# A minibinder against an Asgard GTP-binding protein

A tryptophan offers a binding partner a broad aromatic face and a ring nitrogen that can donate a hydrogen bond. One such residue lay at the center of the site studied here, on a GTP-binding protein from the Asgard group of archaea. The effects described below were evaluated at the interfaces of computer-predicted structures, and neither structures nor outcomes were measured.

Target sequence, possibly one domain of the protein: MSYKILEFNIAIVGPRDAGKTKLFPEIRDKKKTEREVILSEVESDVHLKLQRIHTPFDKDSIDFSEFDGIIGVYDATSIDTYEELKESLLSIKHEMEKKPLFIVGNKLNPGEPCATENTVTTDIGYNKVIFCMSEYKSRKEFEIRLRWFAADLVRRLER

Starting binder, a 93-residue helical miniprotein: MNPVAVMKKAIRQDKELVKYAESDGSIAWEFLDYLNGYQIMVDMGQPPERIRKYLDKVEKEIKKEIKKSKKDSPERKFLEKALEIVQELKKSV

The target's Trp148 shared a helix with Lys140, Ile144, Arg145, Arg147 and Arg155, beside a loop running from Ser40 to Glu43. The binder laid its third helix across this site, flanked by its first and fourth. Each variant carried two mutations in the binder and was compared with the incumbent, the best design up to that point.

## 1. Positions 30 and 39

With proline in place of Glu30 and aspartate in place of Gln39, predicted binding was essentially unchanged. Both positions lay in the third helix. Glu30 had formed a salt bridge with the target's Lys140, which proline only grazed, while residue 39 remained at the fringe of the target's Arg155. The bridge therefore seemed dispensable, and the starting design stayed the incumbent.

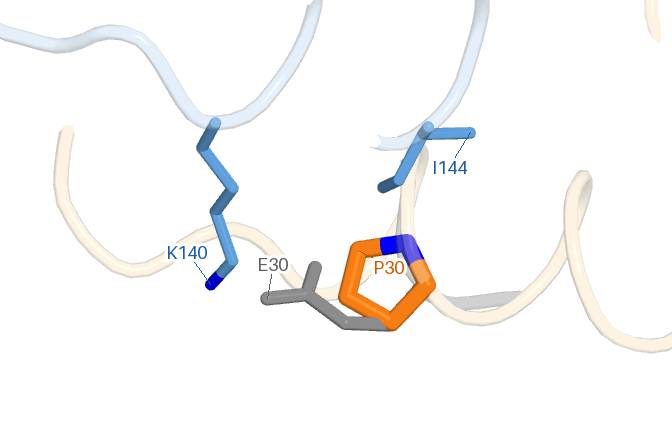
Proline in place of Glu30 is shown near Lys140 and Ile144, with the old side chain gray, the new one orange and target residues blue. Each close-up shows one of several predicted models, with close polar atoms joined by dashes; the text follows the consensus of the predictions, so the two can differ.

## 2. Positions 30 and 36

Glutamine in place of Glu30, with isoleucine in place of Asn36, reduced predicted binding. Gln30 lost touch with the target's Lys140. Ile36 kept the asparagine's contact with the target's Trp148 and added Ile144, but the binder shifted, pulling its Val4 and Trp29 off Trp148. Since the Lys140 bridge had appeared expendable, the branched side chain at 36 was the likelier cause.

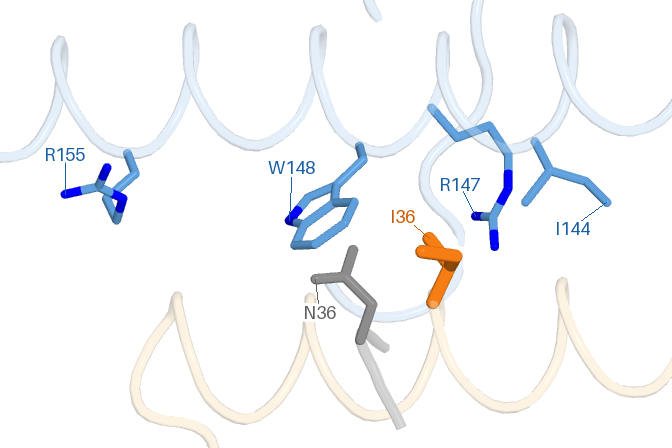
Isoleucine in place of Asn36 is shown with the target's Ile144, Arg147 and Trp148.

## 3. Positions 44 and 54

A variant with leucine in place of Met44 and tryptophan in place of Tyr54 was predicted to bind more tightly, and became the incumbent. At the end of the third helix, leucine retained the target's Val42 and Glu158 but gave up Val154. In the fourth helix, tryptophan lay against the target's Glu41, as tyrosine had. A less flexible side chain at 44 or a broader ring at 54 may have helped, though the contacts did not explain the gain.

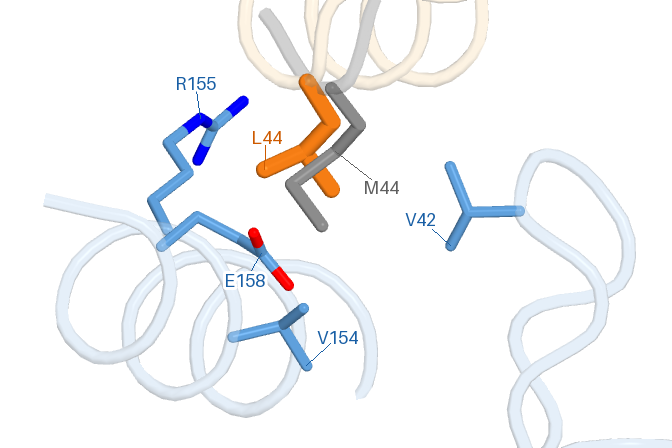
Leucine in place of Met44 is shown among the target's Val42, Val154, Arg155 and Glu158.

## 4. Positions 36 and 50

Computed binding went down sharply with tryptophan in place of Asn36 and tyrosine in place of Arg50. From the fourth helix, Arg50 had hydrogen-bonded to the target backbone at Ser40 and Glu41 and rested against Glu43. Tyrosine kept only the Ser40 bond and brought no positive charge to this acidic loop. Trp36 reached the target's Trp148 and Ala151, but the binder's Val4 and Leu32 left Trp148, which suggested crowding.

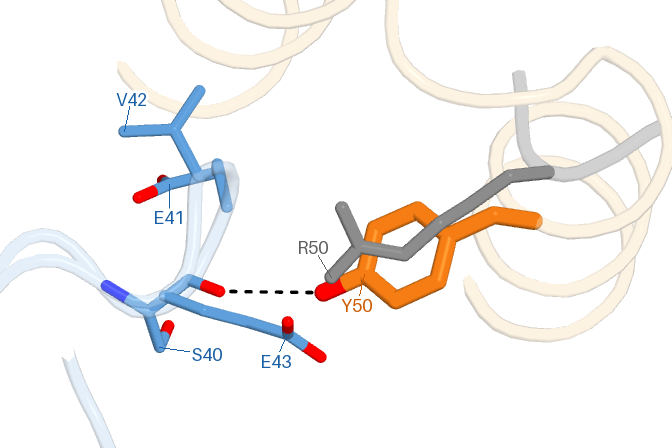
Tyrosine in place of Arg50 is shown beside the target loop from Ser40 to Glu43.

## 5. Positions 32 and 37

Isoleucine in place of Leu32, together with leucine in place of Gly37, was strongly disfavored by the calculation, which could not place the binder reliably. Within the third helix, Leu32 had leaned on the target's Trp148, and Gly37 had just brushed its Glu41. Glycine may have left room for a close approach that leucine blocked, but no dependable structure was available to show this.

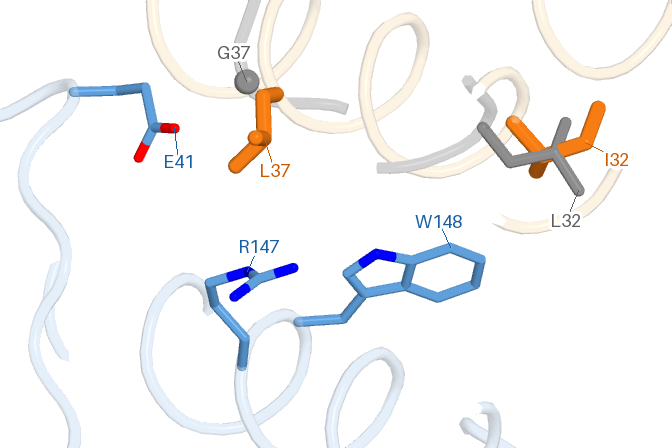
Leucine in place of Gly37 and isoleucine in place of Leu32 are shown with the target's Glu41, Arg147 and Trp148.

## 6. Positions 36 and 43

Tyrosine in place of both Asn36 and Asp43 greatly reduced predicted binding. Asp43, late in the third helix, had formed a salt bridge with the target's Arg155. Tyr43 exchanged it for hydrogen bonds to Asp152 and Arg155 and contact with Ala151. Tyr36 moved from the target's Trp148 to Ile144, and the whole binder shifted, again taking Val4 and Trp29 off Trp148. The new contacts apparently could not repay these losses.

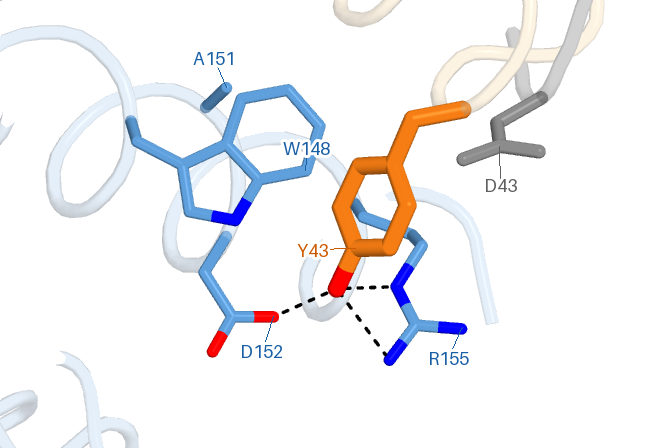
Tyrosine in place of Asp43 is shown with the target's Ala151, Asp152 and Arg155.

## 7. Positions 29 and 44

The variant with arginine in place of Trp29 and tyrosine in place of Leu44 was predicted to bind far more weakly. Early in the third helix, Trp29 had spanned the target's Glu141, Ile144, Arg145 and Trp148. Arginine kept only Glu141, and their new salt bridge was probably a poor exchange for so much covered surface. Tyr44 retained the leucine's partners, but the binder's neighboring Ile40 and Gln46 lost the target's Val42.

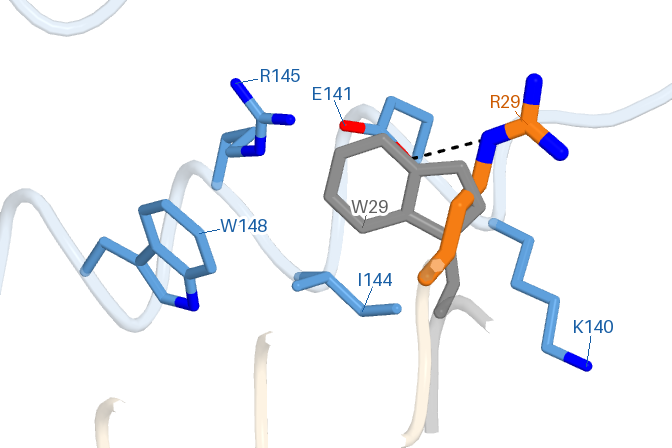
Arginine in place of Trp29 is shown with the target's Glu141, Ile144, Arg145 and Trp148.

## 8. Positions 39 and 44

Glutamate in place of both Gln39 and Leu44 was expected to hurt considerably. Glu39 turned a marginal contact with the target's Arg155 into a salt bridge. Glu44, however, put a carboxylate against the target's nonpolar Val42 and close to its negatively charged Glu158. Repulsion and the cost of stripping water from a charge plausibly outweighed the bridge.

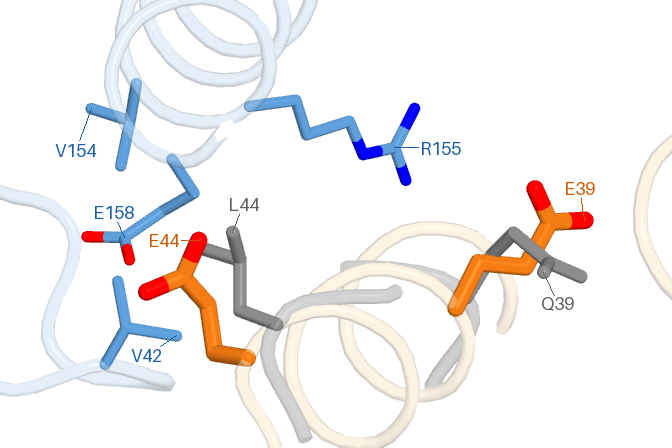
Glutamate in place of Leu44 and of Gln39 is shown with the target's Val42, Arg155 and Glu158.

## 9. Positions 32 and 40

Computed binding held about level with isoleucine in place of Leu32 and valine in place of Ile40, and the incumbent stood. Ile32 still met the target's Trp148. Val40, in the third helix, kept the target's Val42 and Ala151 and added Glu41, while the binder's Arg50 lost its bond to Ser40. Tolerance of Ile32 here pointed to Leu37 as the trouble in variant 5.

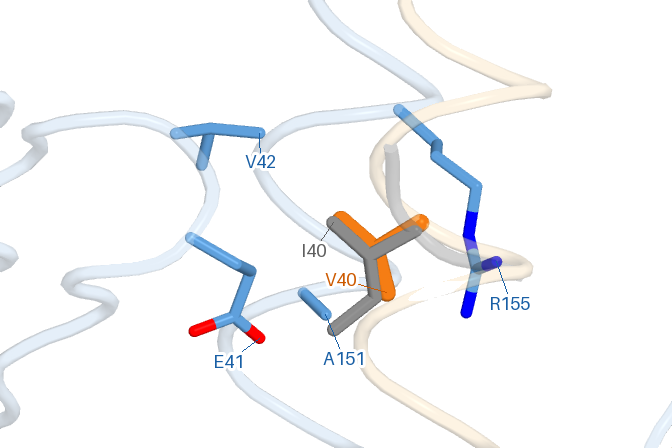
Valine in place of Ile40 is shown with the target's Glu41, Val42 and Ala151.

## 10. Positions 40 and 46

Valine in place of Ile40, now with lysine in place of Gln46, greatly improved predicted binding and gave a new incumbent. Val40 traded the target's Val42 and Ala151 for Glu41 and Arg155. Lys46, in the loop after the third helix, lay against Val42 as glutamine had. Elsewhere, the binder's Ser26 gained a backbone hydrogen bond to the target's Lys140, and Leu44 lost Glu158.

Valine had brought no gain in variant 9, so lysine or the combination was probably responsible. A positive charge would suit the target's nearby Glu41 and Glu43.

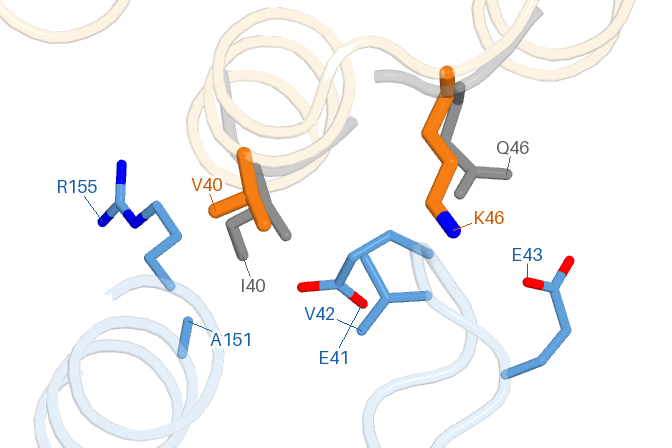
Valine in place of Ile40 and lysine in place of Gln46 are shown with the target's Glu41, Val42, Glu43 and Arg155.

## 11. Positions 30 and 43

With aspartate in place of Glu30 and leucine in place of Asp43, computed binding went down steeply. Asp30 preserved the bridge to the target's Lys140, although the binder's Ser26 lost its bond there. Leu43 touched the target's Trp148, Ala151 and Arg155 but could not pair with the arginine's charge, and the binder's Val40 lost Arg155 too. Together with variant 6, this suggested that position 43 needed its acid.

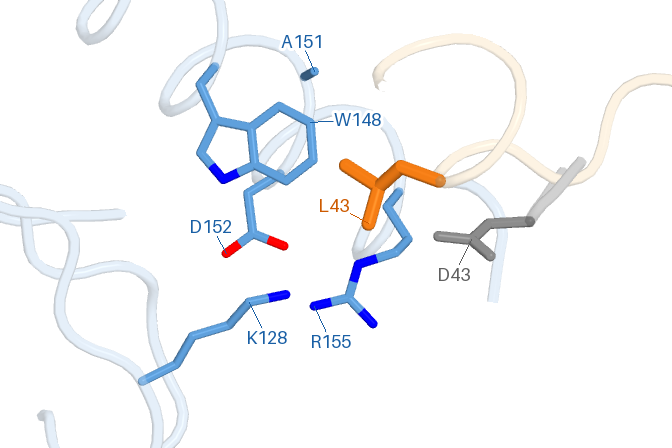
Leucine in place of Asp43 is shown with the target's Trp148, Ala151 and Arg155.

## 12. Positions 33 and 36

The calculation strongly disfavored glycine in place of Asp33 combined with serine in place of Asn36, and yielded no trustworthy binding arrangement. In the middle of the third helix, Asp33 had touched the target's Ile144, formed a salt bridge with Arg147 and accepted a hydrogen bond from Trp148. Glycine could offer none of this and tends to destabilize helices, while serine had less surface than asparagine to set against Trp148.

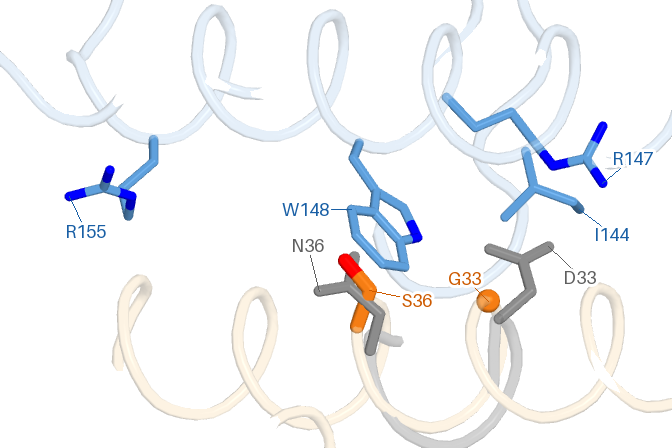
Glycine in place of Asp33 and serine in place of Asn36 are shown with the target's Ile144, Arg147 and Trp148.

## 13. Positions 36 and 44

Predicted binding was much reduced by leucine in place of Asn36 and asparagine in place of Leu44. The binder's position again became uncertain. Asn36 had adjoined the target's Trp148, and Leu44 had rested on its Val42 and Arg155. A small amide would cover the valine poorly, but either mutation could have been responsible.

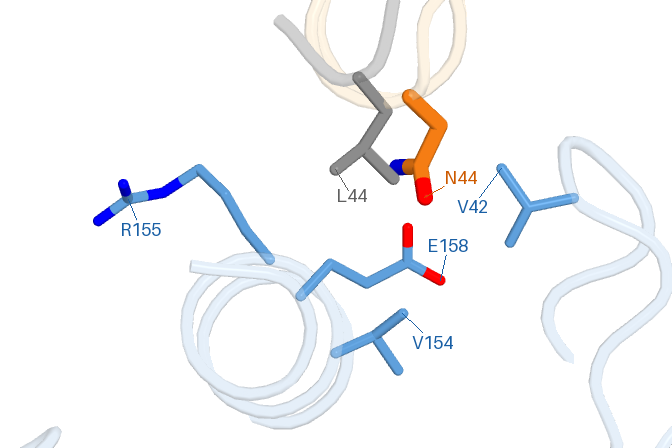
Asparagine in place of Leu44 is shown with the target's Val42, Val154, Arg155 and Glu158.

## 14. Positions 26 and 54

A variant carrying aspartate in place of Ser26 and lysine in place of Trp54 was predicted to bind much more weakly. In the loop before the third helix, Asp26 touched the target's Lys140 without the serine's backbone hydrogen bond. Lys54 scarcely reached the target's Glu41, despite their opposite charges, and the binder's Arg50 lost its bond to Ser40. The ring at 54 may have supported the contact with this target loop.

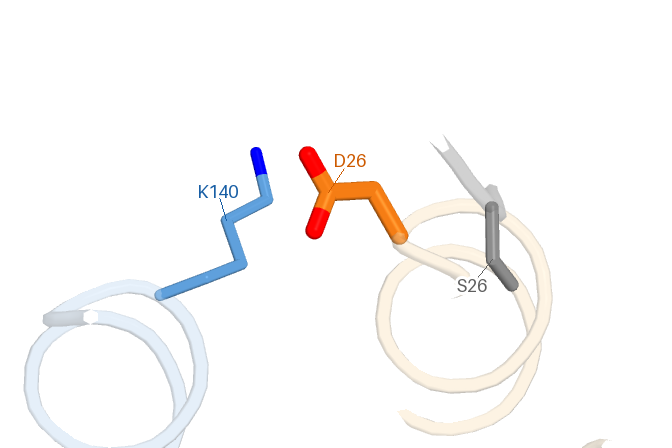
Aspartate in place of Ser26 is shown beside the target's Lys140.

## 15. Positions 4 and 50

Alanine in place of Val4, with glutamate in place of Arg50, was expected to hurt badly. Neither new residue kept a lasting contact with the target. Val4, in the first helix, had only skimmed the target's Trp148 in the incumbent, whereas Arg50 had bonded to the Ser40 backbone and formed a salt bridge with Glu43. Reversing the charge beside that acidic loop was probably the larger cost.

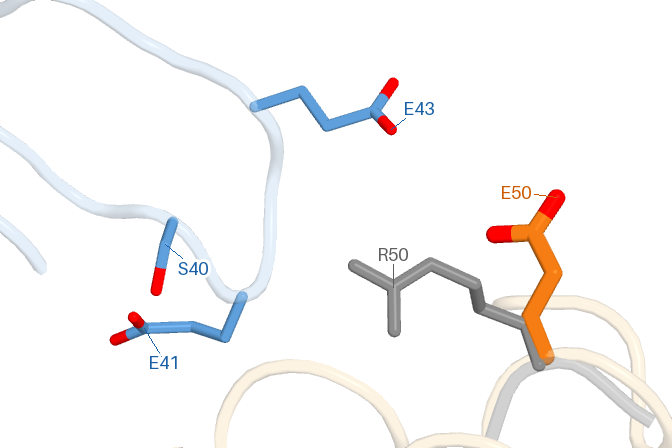
Glutamate in place of Arg50 is shown with the target's Ser40, Glu41 and Glu43.

## 16. Positions 2 and 8

Computed binding went up with aspartate in place of Asn2 and phenylalanine in place of Lys8, making this variant the incumbent. Residue 2, near the amino terminus, had no lasting target contact in either form. Lys8, in the first helix, had held a positive charge near the target's Arg145. Phenylalanine removed that repulsion and laid its ring against Trp148, making it the likelier source of the gain.

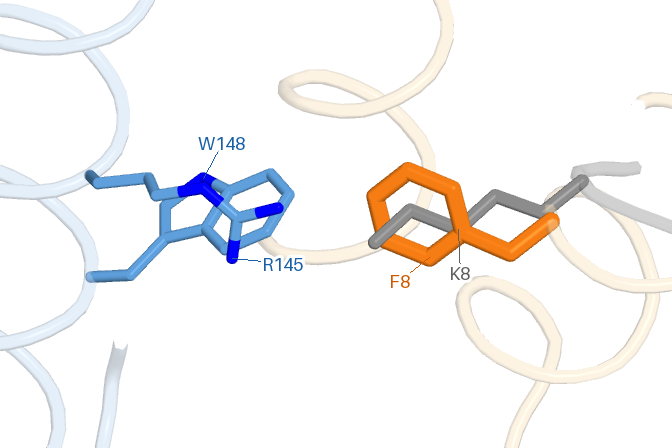
Phenylalanine in place of Lys8 is shown with the target's Arg145 and Trp148.

## 17. Positions 36 and 44

Leucine in place of Asn36, this time with valine in place of Leu44, reduced predicted binding substantially. Leu36 still met the target's Trp148, and Val44 kept Val42, Arg155 and Glu158. However, the binder's Phe8 and Leu32 lost Trp148, and its Glu30 drew away from Lys140. As with other large replacements at 36, neighbors seemed to be displaced from the tryptophan, though the shorter, helix-disfavoring valine may also have contributed.

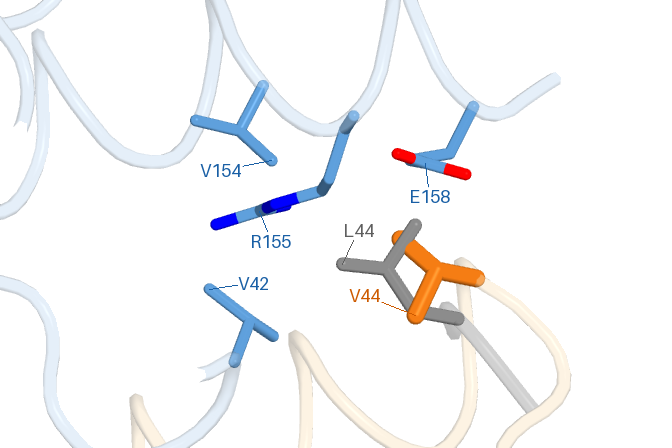
Valine in place of Leu44 is shown with the target's Val42, Arg155 and Glu158.

## 18. Positions 26 and 50

Aspartate in place of Ser26 and lysine in place of Arg50 left predicted binding about the same, and the incumbent was retained. Asp26 again touched the target's Lys140 without the backbone bond. Lys50 gave up the hydrogen bonds to the target's Ser40 and Glu41 but kept the bridge to Glu43, while the binder's Lys46 lost its own bridge to that residue. Charge thus seemed to matter most at 50, and tolerance of Asp26 implicated the loss of Trp54 in variant 14.

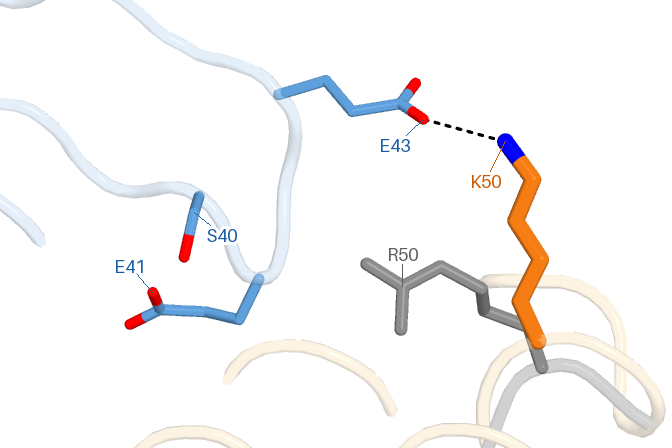
Lysine in place of Arg50 is shown with the target's Ser40, Glu41 and Glu43.

## The final design and what the target wants

The best design was variant 16, which carried Asp2, Phe8, Val40, Leu44, Lys46 and Trp54. Its interface was modelled with confidence, and it was predicted to bind far more tightly than the starting design.

Final sequence: MDPVAVMFKAIRQDKELVKYAESDGSIAWEFLDYLNGYQVMVDLGKPPERIRKWLDKVEKEIKKEIKKSKKDSPERKFLEKALEIVQELKKSV

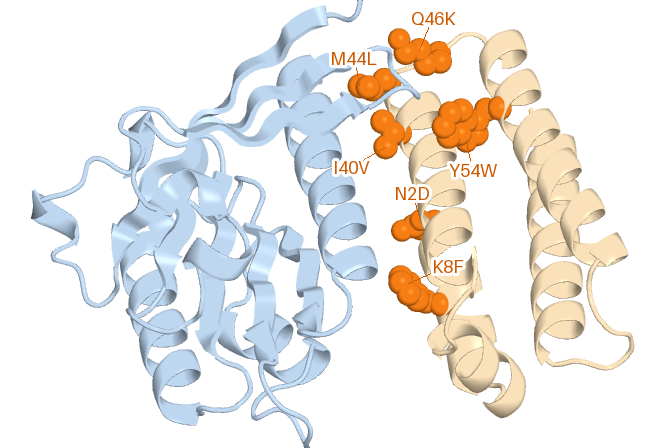
The final complex is shown with the target pale blue, the binder pale orange and the side chains that differ from the start as orange spheres.

Because mutations came in pairs, preferences at single positions remained inferences. The predictions favored surrounding the target's Trp148 with nonpolar side chains: the binder's Val4, Phe8, Trp29 and leucine or isoleucine at 32. They also favored keeping Asn36 beside it, since every variant that replaced this residue fared worse. Along the same target helix, they favored the binder's Asp33 for Arg147 and Trp148, and its Asp43 for Arg155 and Arg159. The bridge from Glu30 to the target's Lys140 appeared optional.

At the target's acidic loop, the predictions favored positive charge at binder positions 46 and 50, tryptophan at 54 against Glu41, and leucine at 44 against Val42, with valine accommodated at 40. They argued against bulk at 36 or 37, loss of the ring at 29 or 54, loss of the acid at 33 or 43, and negative charge at 44 or 50.